# A nanobody against a Luteitalea arabinanase domain

An arginine on one strand of the target lay at the heart of the binding site, flanked by other arginines and by hydrophobic side chains. The target was the extracellular endo-alpha-(1->5)-L-arabinanase C-terminal domain-containing protein from Luteitalea, and the binder was a nanobody. Every structure and binding outcome described here came from computation rather than experiment.

Target sequence: MRQKLSMIAAVLAFAVASLHAADVTGKWTAQVAGRDGQTREQTFTLKADGEKLTGTTSGMQGGADVEIKDGTVKGDDIAFTVVRSFQGQEVKILYKGKVSAGEIKFTSQREGGEPREFTAKRVTS

Starting nanobody: EVQLVESGGGLVQPGGSLRLSCAASGRTVSDYDLAWFRQAPGQEREFVAGIDYSGSLILYADSVRGRFTNSRDNSKNTLYLQMNSLRAEDTAVYYCAAGLDSPGNIFGYPSDMDYWGQGTLVTVSS

Here is the predicted structure of the unmutated complex.
């Protein structure tokens, strides 16, 4: 009797956890307005491992990709920090995202600044 | 539509000082990052100094750090560049620029700027 109840509870807890975890692992791209009517691509390559999020994002002006820091996944919510270096100076940017099947609704916030919204789409090919 | 007008350029001796001003106007100008760029003859436009819209992030090019001070007065919508210990290599046209914060950018590149002033000439010569 107690063993059957324990197995049912474990199965339900496992199913709830699986349904709550967003599938954020993959490649994502956001298009931002550029100079002269061209768009600029910001990319994210993300990997979820439980509540830990790791990955990279595109560098400034075609520079090398940058590792994200302090990445978390909690349900459909993700957060991470990017540190960008410019002429020997570091700028911290906090990203927060709400993940869905093909889309992440992000905010980016420079330290001391206000959040700025943008949307990334999953790269499927 | 942000409009930017620079002033304060001129001729100065090496070791001297100048203060540049950039009067910014337009709707929501307080939401913009403001920066100084410069261009010498035969050179590409290069970053000098900038202040984000909140005033909390101030960046300098390596070549001017310790000599130039960038400041911003949002009550007057004015960006200032105090240039001390001027050198011949500081000779350039100085441009004020304004840009909105966007993902992955930090207002250090000309491509990140939406609006530009006409420029003010600084000549450092004996």
């Amino acid at each position: 009797m107690r063993q059957k109840l324990s197995m049912i509870a474990a199965v339900l807890a496992f199913a709830v956890a699986s349904l709550h975890a967003a599938d954020v692992t993959g490649k994502w791209t956001a298009q931002v307005a550029g100079r002269d009517g061209q768009t600029r691509e910001q990319t994210f390559t993300l990997k979820a491992d439980g509540e830990k999020l790791t990955g990279t994002t595109s560098g400034m002006q075609g520079g090398a990709d940058v590792e994200i820091k302090d990445g978390t996944v909690k349900g459909d919510d993700i957060a991470f920090t990017v540190v960008r270096s410019f002429q020997g100076q570091e700028v911290k940017i906090l990203y927060k995202g709400k993940v869905s099947a093909g889309e992440i609704k992000f905010t980016s916030q420079r330290e001391g600044g206000e959040p700025r919204e943008f949307t990334a789409k999953r790269v499927t090919s | 539509e942000v409009q930017l007008v620079e002033s304060g350029g001129g001729l100065v001796q090496p070791g001297g000082s100048l203060r540049l001003s950039c009067a910014a106007s337009g709707r929501t100008v307080s939401d913009y990052d403001l920066a100084w760029f410069r261009q010498a003859p035969g050179q590409e436009r290069e970053f000098v100094a900038g202040i984000d819209y909140s005033g909390s992030l101030i960046l300098y090019a390596d070549s001017v750090r310790g000599r130039f001070t960038n400041s911003r007065d949002n009550s007057k919508n004015t960006l200032y560049l105090q240039m001390n210990s001027l050198r011949a290599e500081d000779t350039a046209v100085y441009y004020c620029a304004a840009g909105l914060d966007s993902p992955g950018n930090i207002f250090g590149y000309p491509s990140d700027m939406d609006y530009w002033g006409q420029g003010t000439l600084v000549t450092v010569s004996s």

Residues are numbered sequentially along each chain, without an antibody numbering scheme. That arginine, Arg110, began in salt bridges with the binder's Asp33 and Asp101. The binder's CDR3 covered target Val32, Met60, Phe86 and Phe118, while CDR2 and the adjoining framework met Gln87, Gln89 and Val91. Each candidate was made from the best design so far, the current lead, and compared with it.

## CDR2 and the Phe86 patch

After S56N in CDR2, predicted affinity was about the same. Ser56 had rested against target Gly112, and asparagine hydrogen-bonded to that residue's backbone instead. A new hydrogen bond may gain little when it merely replaces one to water.

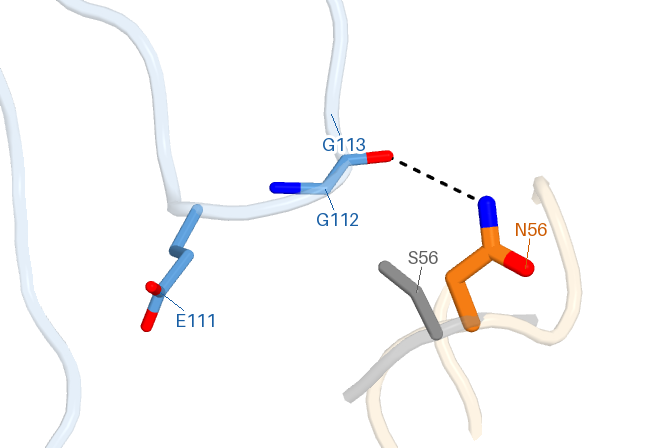
S56N beside target Glu111, Gly112 and Gly113, with the old side chain gray, the new one orange and target residues blue. The close-ups each come from a single predicted structure, whose polar contacts are dashed; a bond that most other predictions lack is treated as absent in the text.

The binder was next changed by Y109F in CDR3, with no net effect on predicted binding. Phenylalanine lay against target Met60, Gln61 and Phe86 just as tyrosine had, suggesting that the hydroxyl was dispensable.

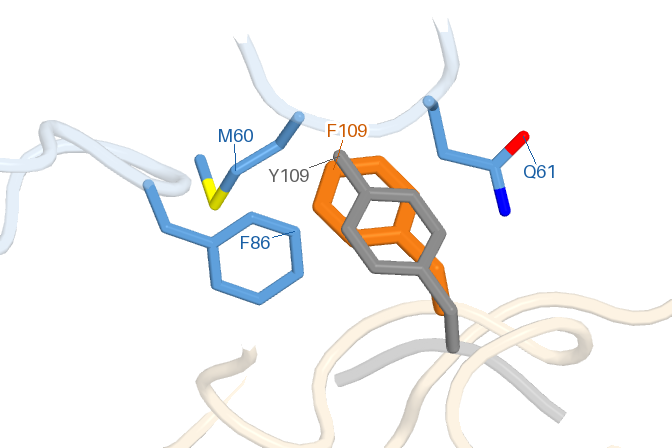
Y109F with target Met60, Gln61 and Phe86.

With L59V in CDR2, binding was expected to decrease. Leucine had spanned target Gln89 and Val91. The shorter valine kept Gln89 and met Phe86 and Gln87, but no longer reached Val91, so it was probably a poorer fit.

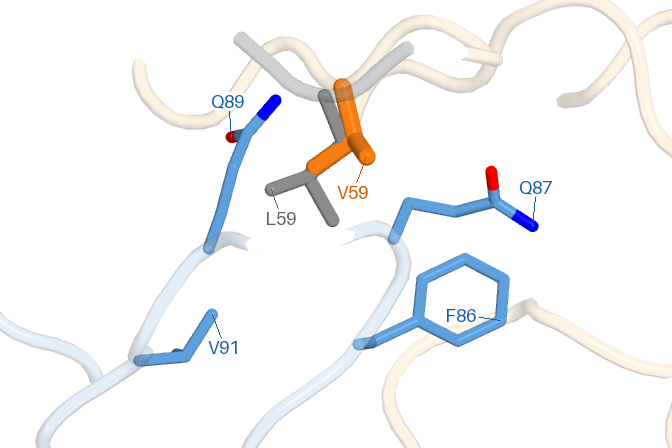
L59V with target Phe86, Gln87, Gln89 and Val91.

## The loops around Arg110

Relative to the current lead, still the starting design, D33R+D101E+D112S made the modelled interaction weaker. In CDR1, Arg33 lost the salt bridge to target Arg110. In CDR3, Glu101 lay against target Arg116 without the aspartate's salt bridges, and position 112 stayed peripheral. Disrupted charge pairing was a plausible cause, though the edits were not separated.

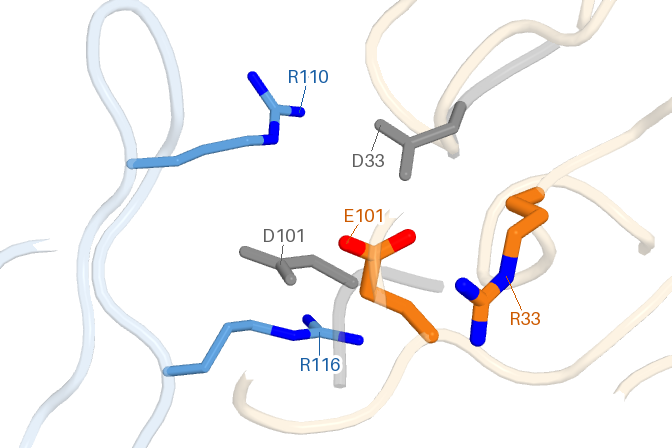
D101E and D33R with target Arg110 and Arg116.

The S54N+L57Y+Y109L candidate compromised predicted affinity. In CDR2, position 54 remained marginal, and Tyr57 leaned on target Arg110 where leucine had covered Val91. In CDR3, Leu109 gave up the tyrosine's contacts with target Met60, Gln61 and Phe86. The whole binder shifted, so no single edit could be blamed.

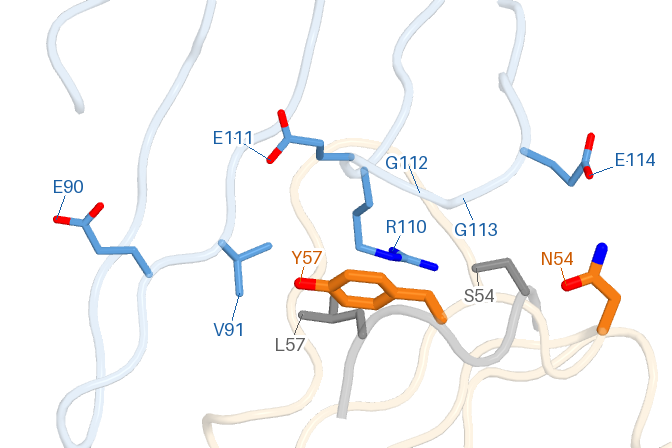
L57Y and S54N near target Val91, Arg110 and Gly112 to Glu114.

After L100K in CDR3, predicted affinity was higher, and this candidate became the current lead. Neither leucine nor lysine held a steady contact with the target. Elsewhere, the backbone of binder Ser111 gained a hydrogen bond to target Arg35, while that of Asn105 lost one to Arg110. These changes did not clearly explain the gain.

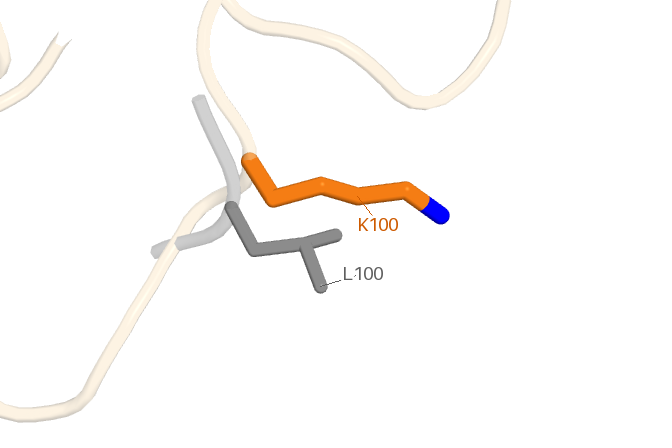
L100K, with no target residue close enough to be drawn.

The new lead was changed by D33M+G104Y+D114E, and predicted binding was impaired. Met33 could not form a salt bridge with target Arg110, and binder Asp101 lost its own as well. In CDR3, Tyr104 added contacts with target Gly59, Met60 and Arg84, where glycine had only brushed the surface, while Glu114 lost the aspartate's contact with Arg35. The added packing apparently did not offset the losses.

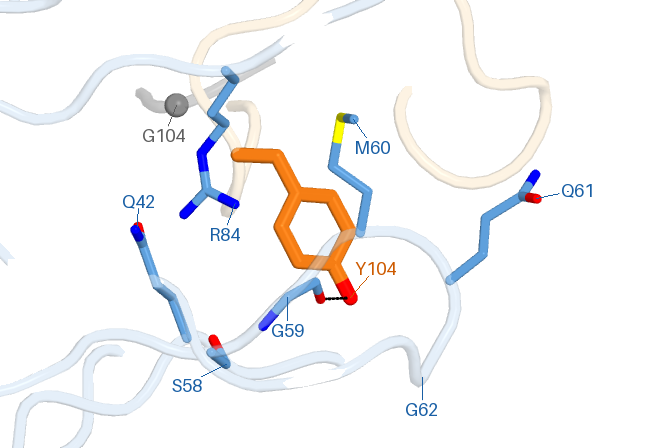
G104Y among target Gly59, Met60 and Arg84.

## The middle of CDR3

With P103I+I106L+S111D, binding was expected to increase, and these edits were carried forward alongside Lys100. Ile103 kept the proline's packing on target Val32 and Phe118 and added Gln42, and its backbone hydrogen bond went to Tyr95 rather than Arg40. Leu106 covered target Met60 and Val91 instead of Phe86 and Val91, while Asp111 lost the serine's hydrogen bonds to Arg35 and Gln61. This candidate alone could not apportion the credit.

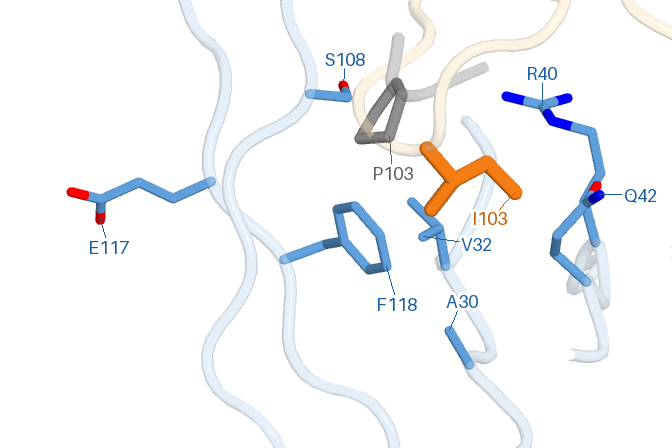
P103I among target Val32, Arg40, Gln42 and Phe118.

Relative to this lead, L106M made the modelled interaction weaker. Methionine retained target Met60 and Val91 and also reached Arg84 and Phe86, but the backbone of binder Gly104 lost its hydrogen bond to Arg84. The longer, more flexible side chain may have unsettled the loop despite touching more of the target.

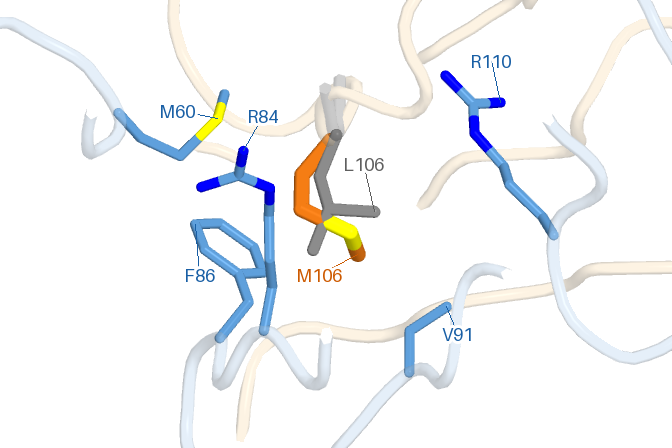
L106M with target Met60, Arg84, Phe86 and Val91.

The reversion I103P reduced predicted affinity, isolating a contribution from Ile103. Proline still met target Val32 and Phe118, but lost Gln42 and the hydrogen bond to Tyr95. Backbone bonds from binder Ser102 to target Ser108 and from Gly104 to Arg84 also disappeared. Proline has a restricted backbone and no amide hydrogen, which probably hindered this close fit.

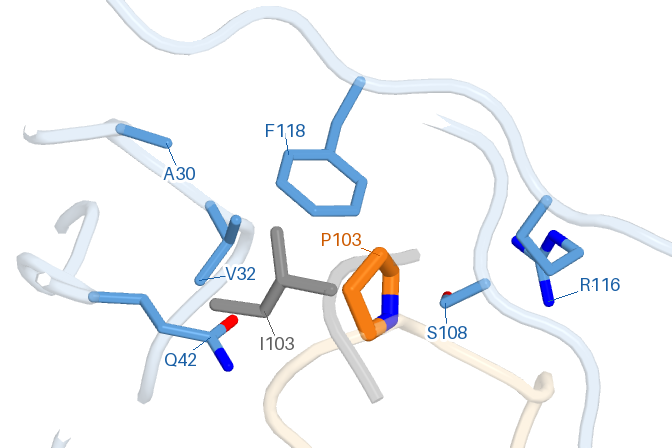
I103P with target Val32, Gln42, Ser108 and Phe118.

## The strand beside Gln89

After L59A in CDR2, predicted affinity was far lower. Alanine touched target Phe86 and Gln87 in place of Gln89. In the framework, binder Tyr60 and Asp62 lost their backbone hydrogen bonds to Gln89 and Gln87, suggesting that leucine had helped hold this edge in position.

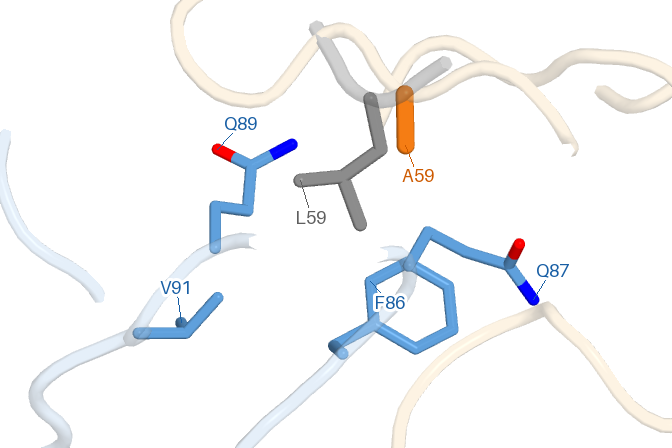
L59A with target Phe86, Gln87, Gln89 and Val91.

The same position was changed by L59Y, and a large impairment of predicted binding followed. Tyrosine settled on target Phe86 and Val91 rather than Gln89, binder Leu57 lost Val91, and the bond from Tyr60 to Gln89 broke again. With smaller and larger replacements both faring poorly, the site seemed to select for leucine's size and shape.

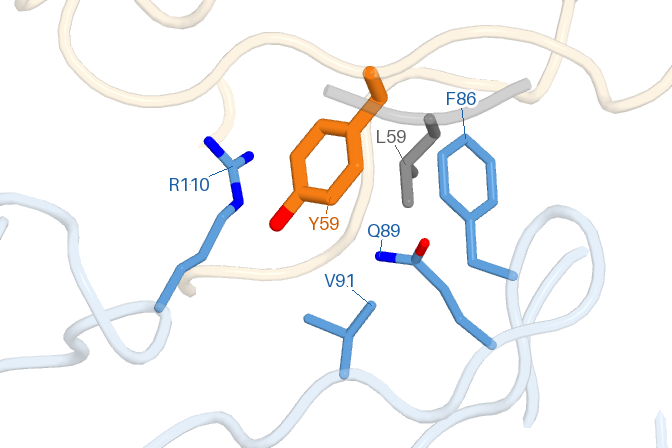
L59Y with target Phe86, Gln89, Val91 and Arg110.

With Y53W+L59D+G104W, binding was expected to fall steeply. In the lead, Tyr53 in CDR2 had engaged target Glu114 and Arg116, Leu59 had rested on Gln89, and Gly104 had bonded to Arg84. The candidate could not be placed reliably on the target, so its contacts were unknown. Added bulk and a charge at a packing position were both possible causes.

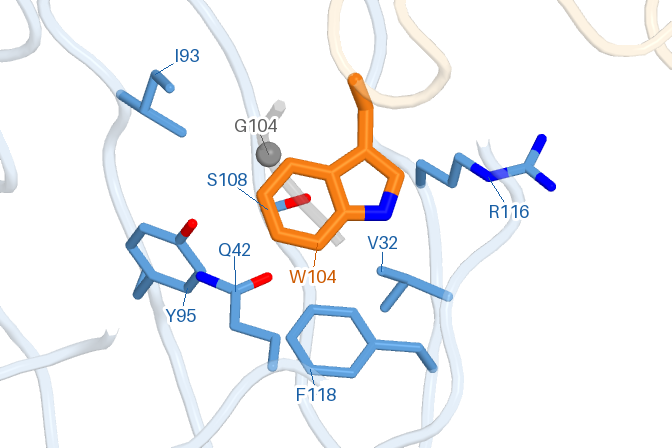
G104W in an uncertain placement near target Val32, Gln42, Ile93, Tyr95 and Phe118.

Relative to the current lead, I58V in CDR2 left the modelled interaction neither stronger nor weaker. Both side chains only grazed target Gln89, which probably explained why trimming this one mattered so little.

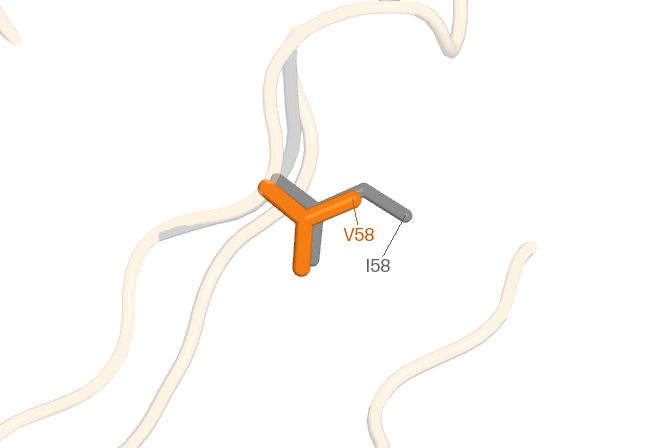
I58V, with no target residue close enough to be drawn.

## The flank of CDR3 and CDR1

The Y109A edit in CDR3 compromised predicted affinity. Alanine kept target Gln61 but could not reach Met60 or Phe86. Together with the tolerated phenylalanine, this pointed to the aromatic ring as the useful part of Tyr109.

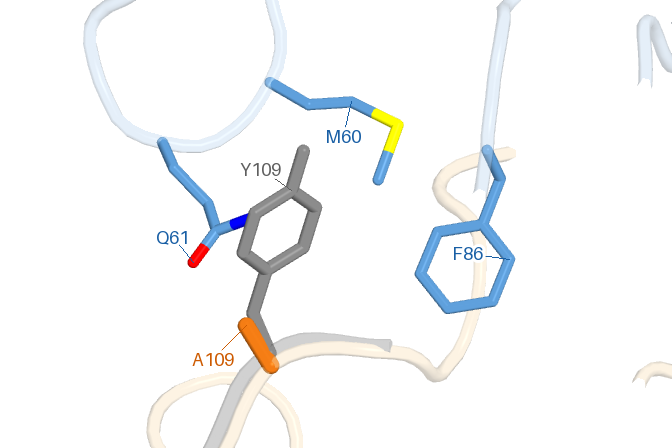
Y109A with target Met60, Gln61 and Phe86.

After D33N in CDR1, predicted affinity was far lower. Asparagine, similar in shape but uncharged, lost the salt bridge and hardly met target Arg110. Binder Asp52 paired with that arginine instead, without rescuing the candidate. This single edit implicated the charge at position 33, consistent with the earlier combinations containing arginine or methionine there.

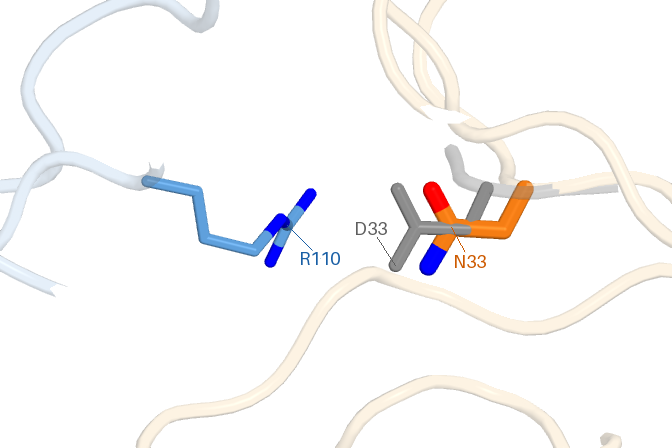
D33N beside target Arg110.

The binder was changed by G108D in CDR3, and predicted binding was impaired. Glycine had scarcely reached target Phe86, whereas aspartate pressed against it, and binder Tyr109 lost its contact with that ring. A carboxylate was probably a poor substitute on this hydrophobic surface.

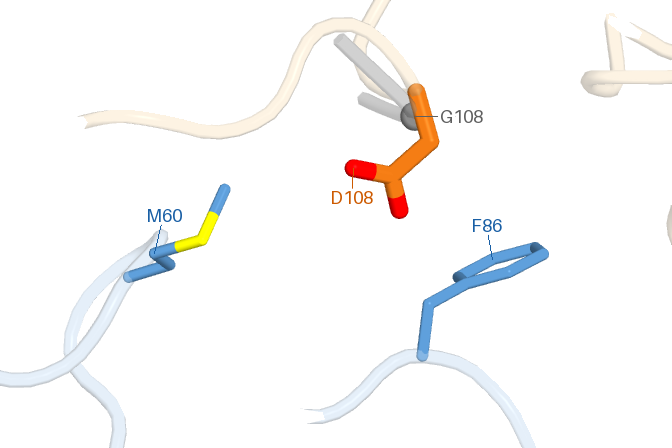
G108D with target Met60 and Phe86.

With D112N in CDR3, binding was expected to increase, and the edit was kept. Aspartate had hydrogen-bonded to target Gln61, while asparagine only skimmed Arg40. Elsewhere, binder Asp52 gained a salt bridge to target Arg110, Leu59 regained Val91, and Ile103 reached Glu41. The benefit may therefore have come from a resettling of the loops rather than from asparagine's own contacts.

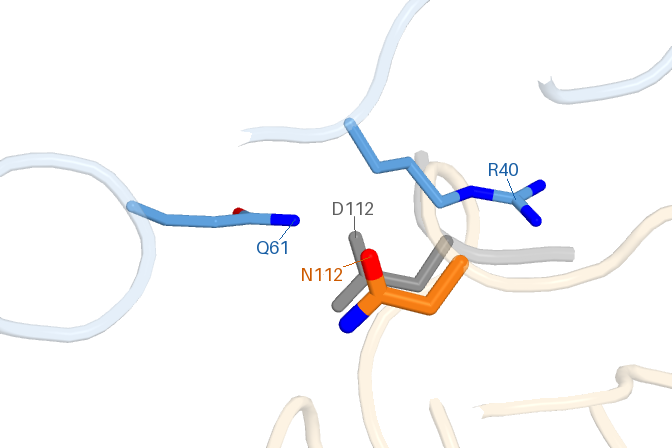
D112N with target Arg40 and Gln61.

## What the target wants

The best design overall carried L100K+P103I+I106L+S111D+D112N. It was predicted to bind far better than the starting nanobody, with a confidently modelled interface.

Final nanobody: EVQLVESGGGLVQPGGSLRLSCAASGRTVSDYDLAWFRQAPGQEREFVAGIDYSGSLILYADSVRGRFTNSRDNSKNTLYLQMNSLRAEDTAVYYCAAGKDSIGNLFGYPDNMDYWGQGTLVTVSS

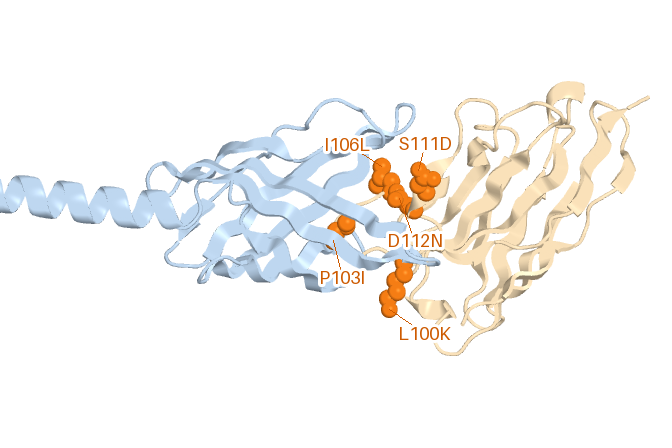
The final complex, with the target pale blue, the binder pale orange and side chains that differ from the start shown as orange spheres.

The predictions favored acidic partners for target Arg110, above all the binder's Asp33, joined in the final model by Asp52 and Asp101. They favored leucine at binder position 59 against Gln89 and Val91, and an aromatic ring at 109 over Met60 and Phe86. Within CDR3, isoleucine was preferred to proline at 103, against Val32 and Phe118, and leucine to methionine at 106, against Met60 and Val91. Lys100 and Asn112 helped for less evident reasons, while conservative edits at 56 and 58 made little difference.

The predictions argued against neutralizing Asp33, resizing Leu59, removing the ring at 109 or putting aspartate at 108. Bulky residues at 104 appeared only in combinations that fared worse, so glycine remained the safer choice. Added contacts alone were a poor guide, since several candidates that gained them lost backbone hydrogen bonds nearby and were predicted to bind less well.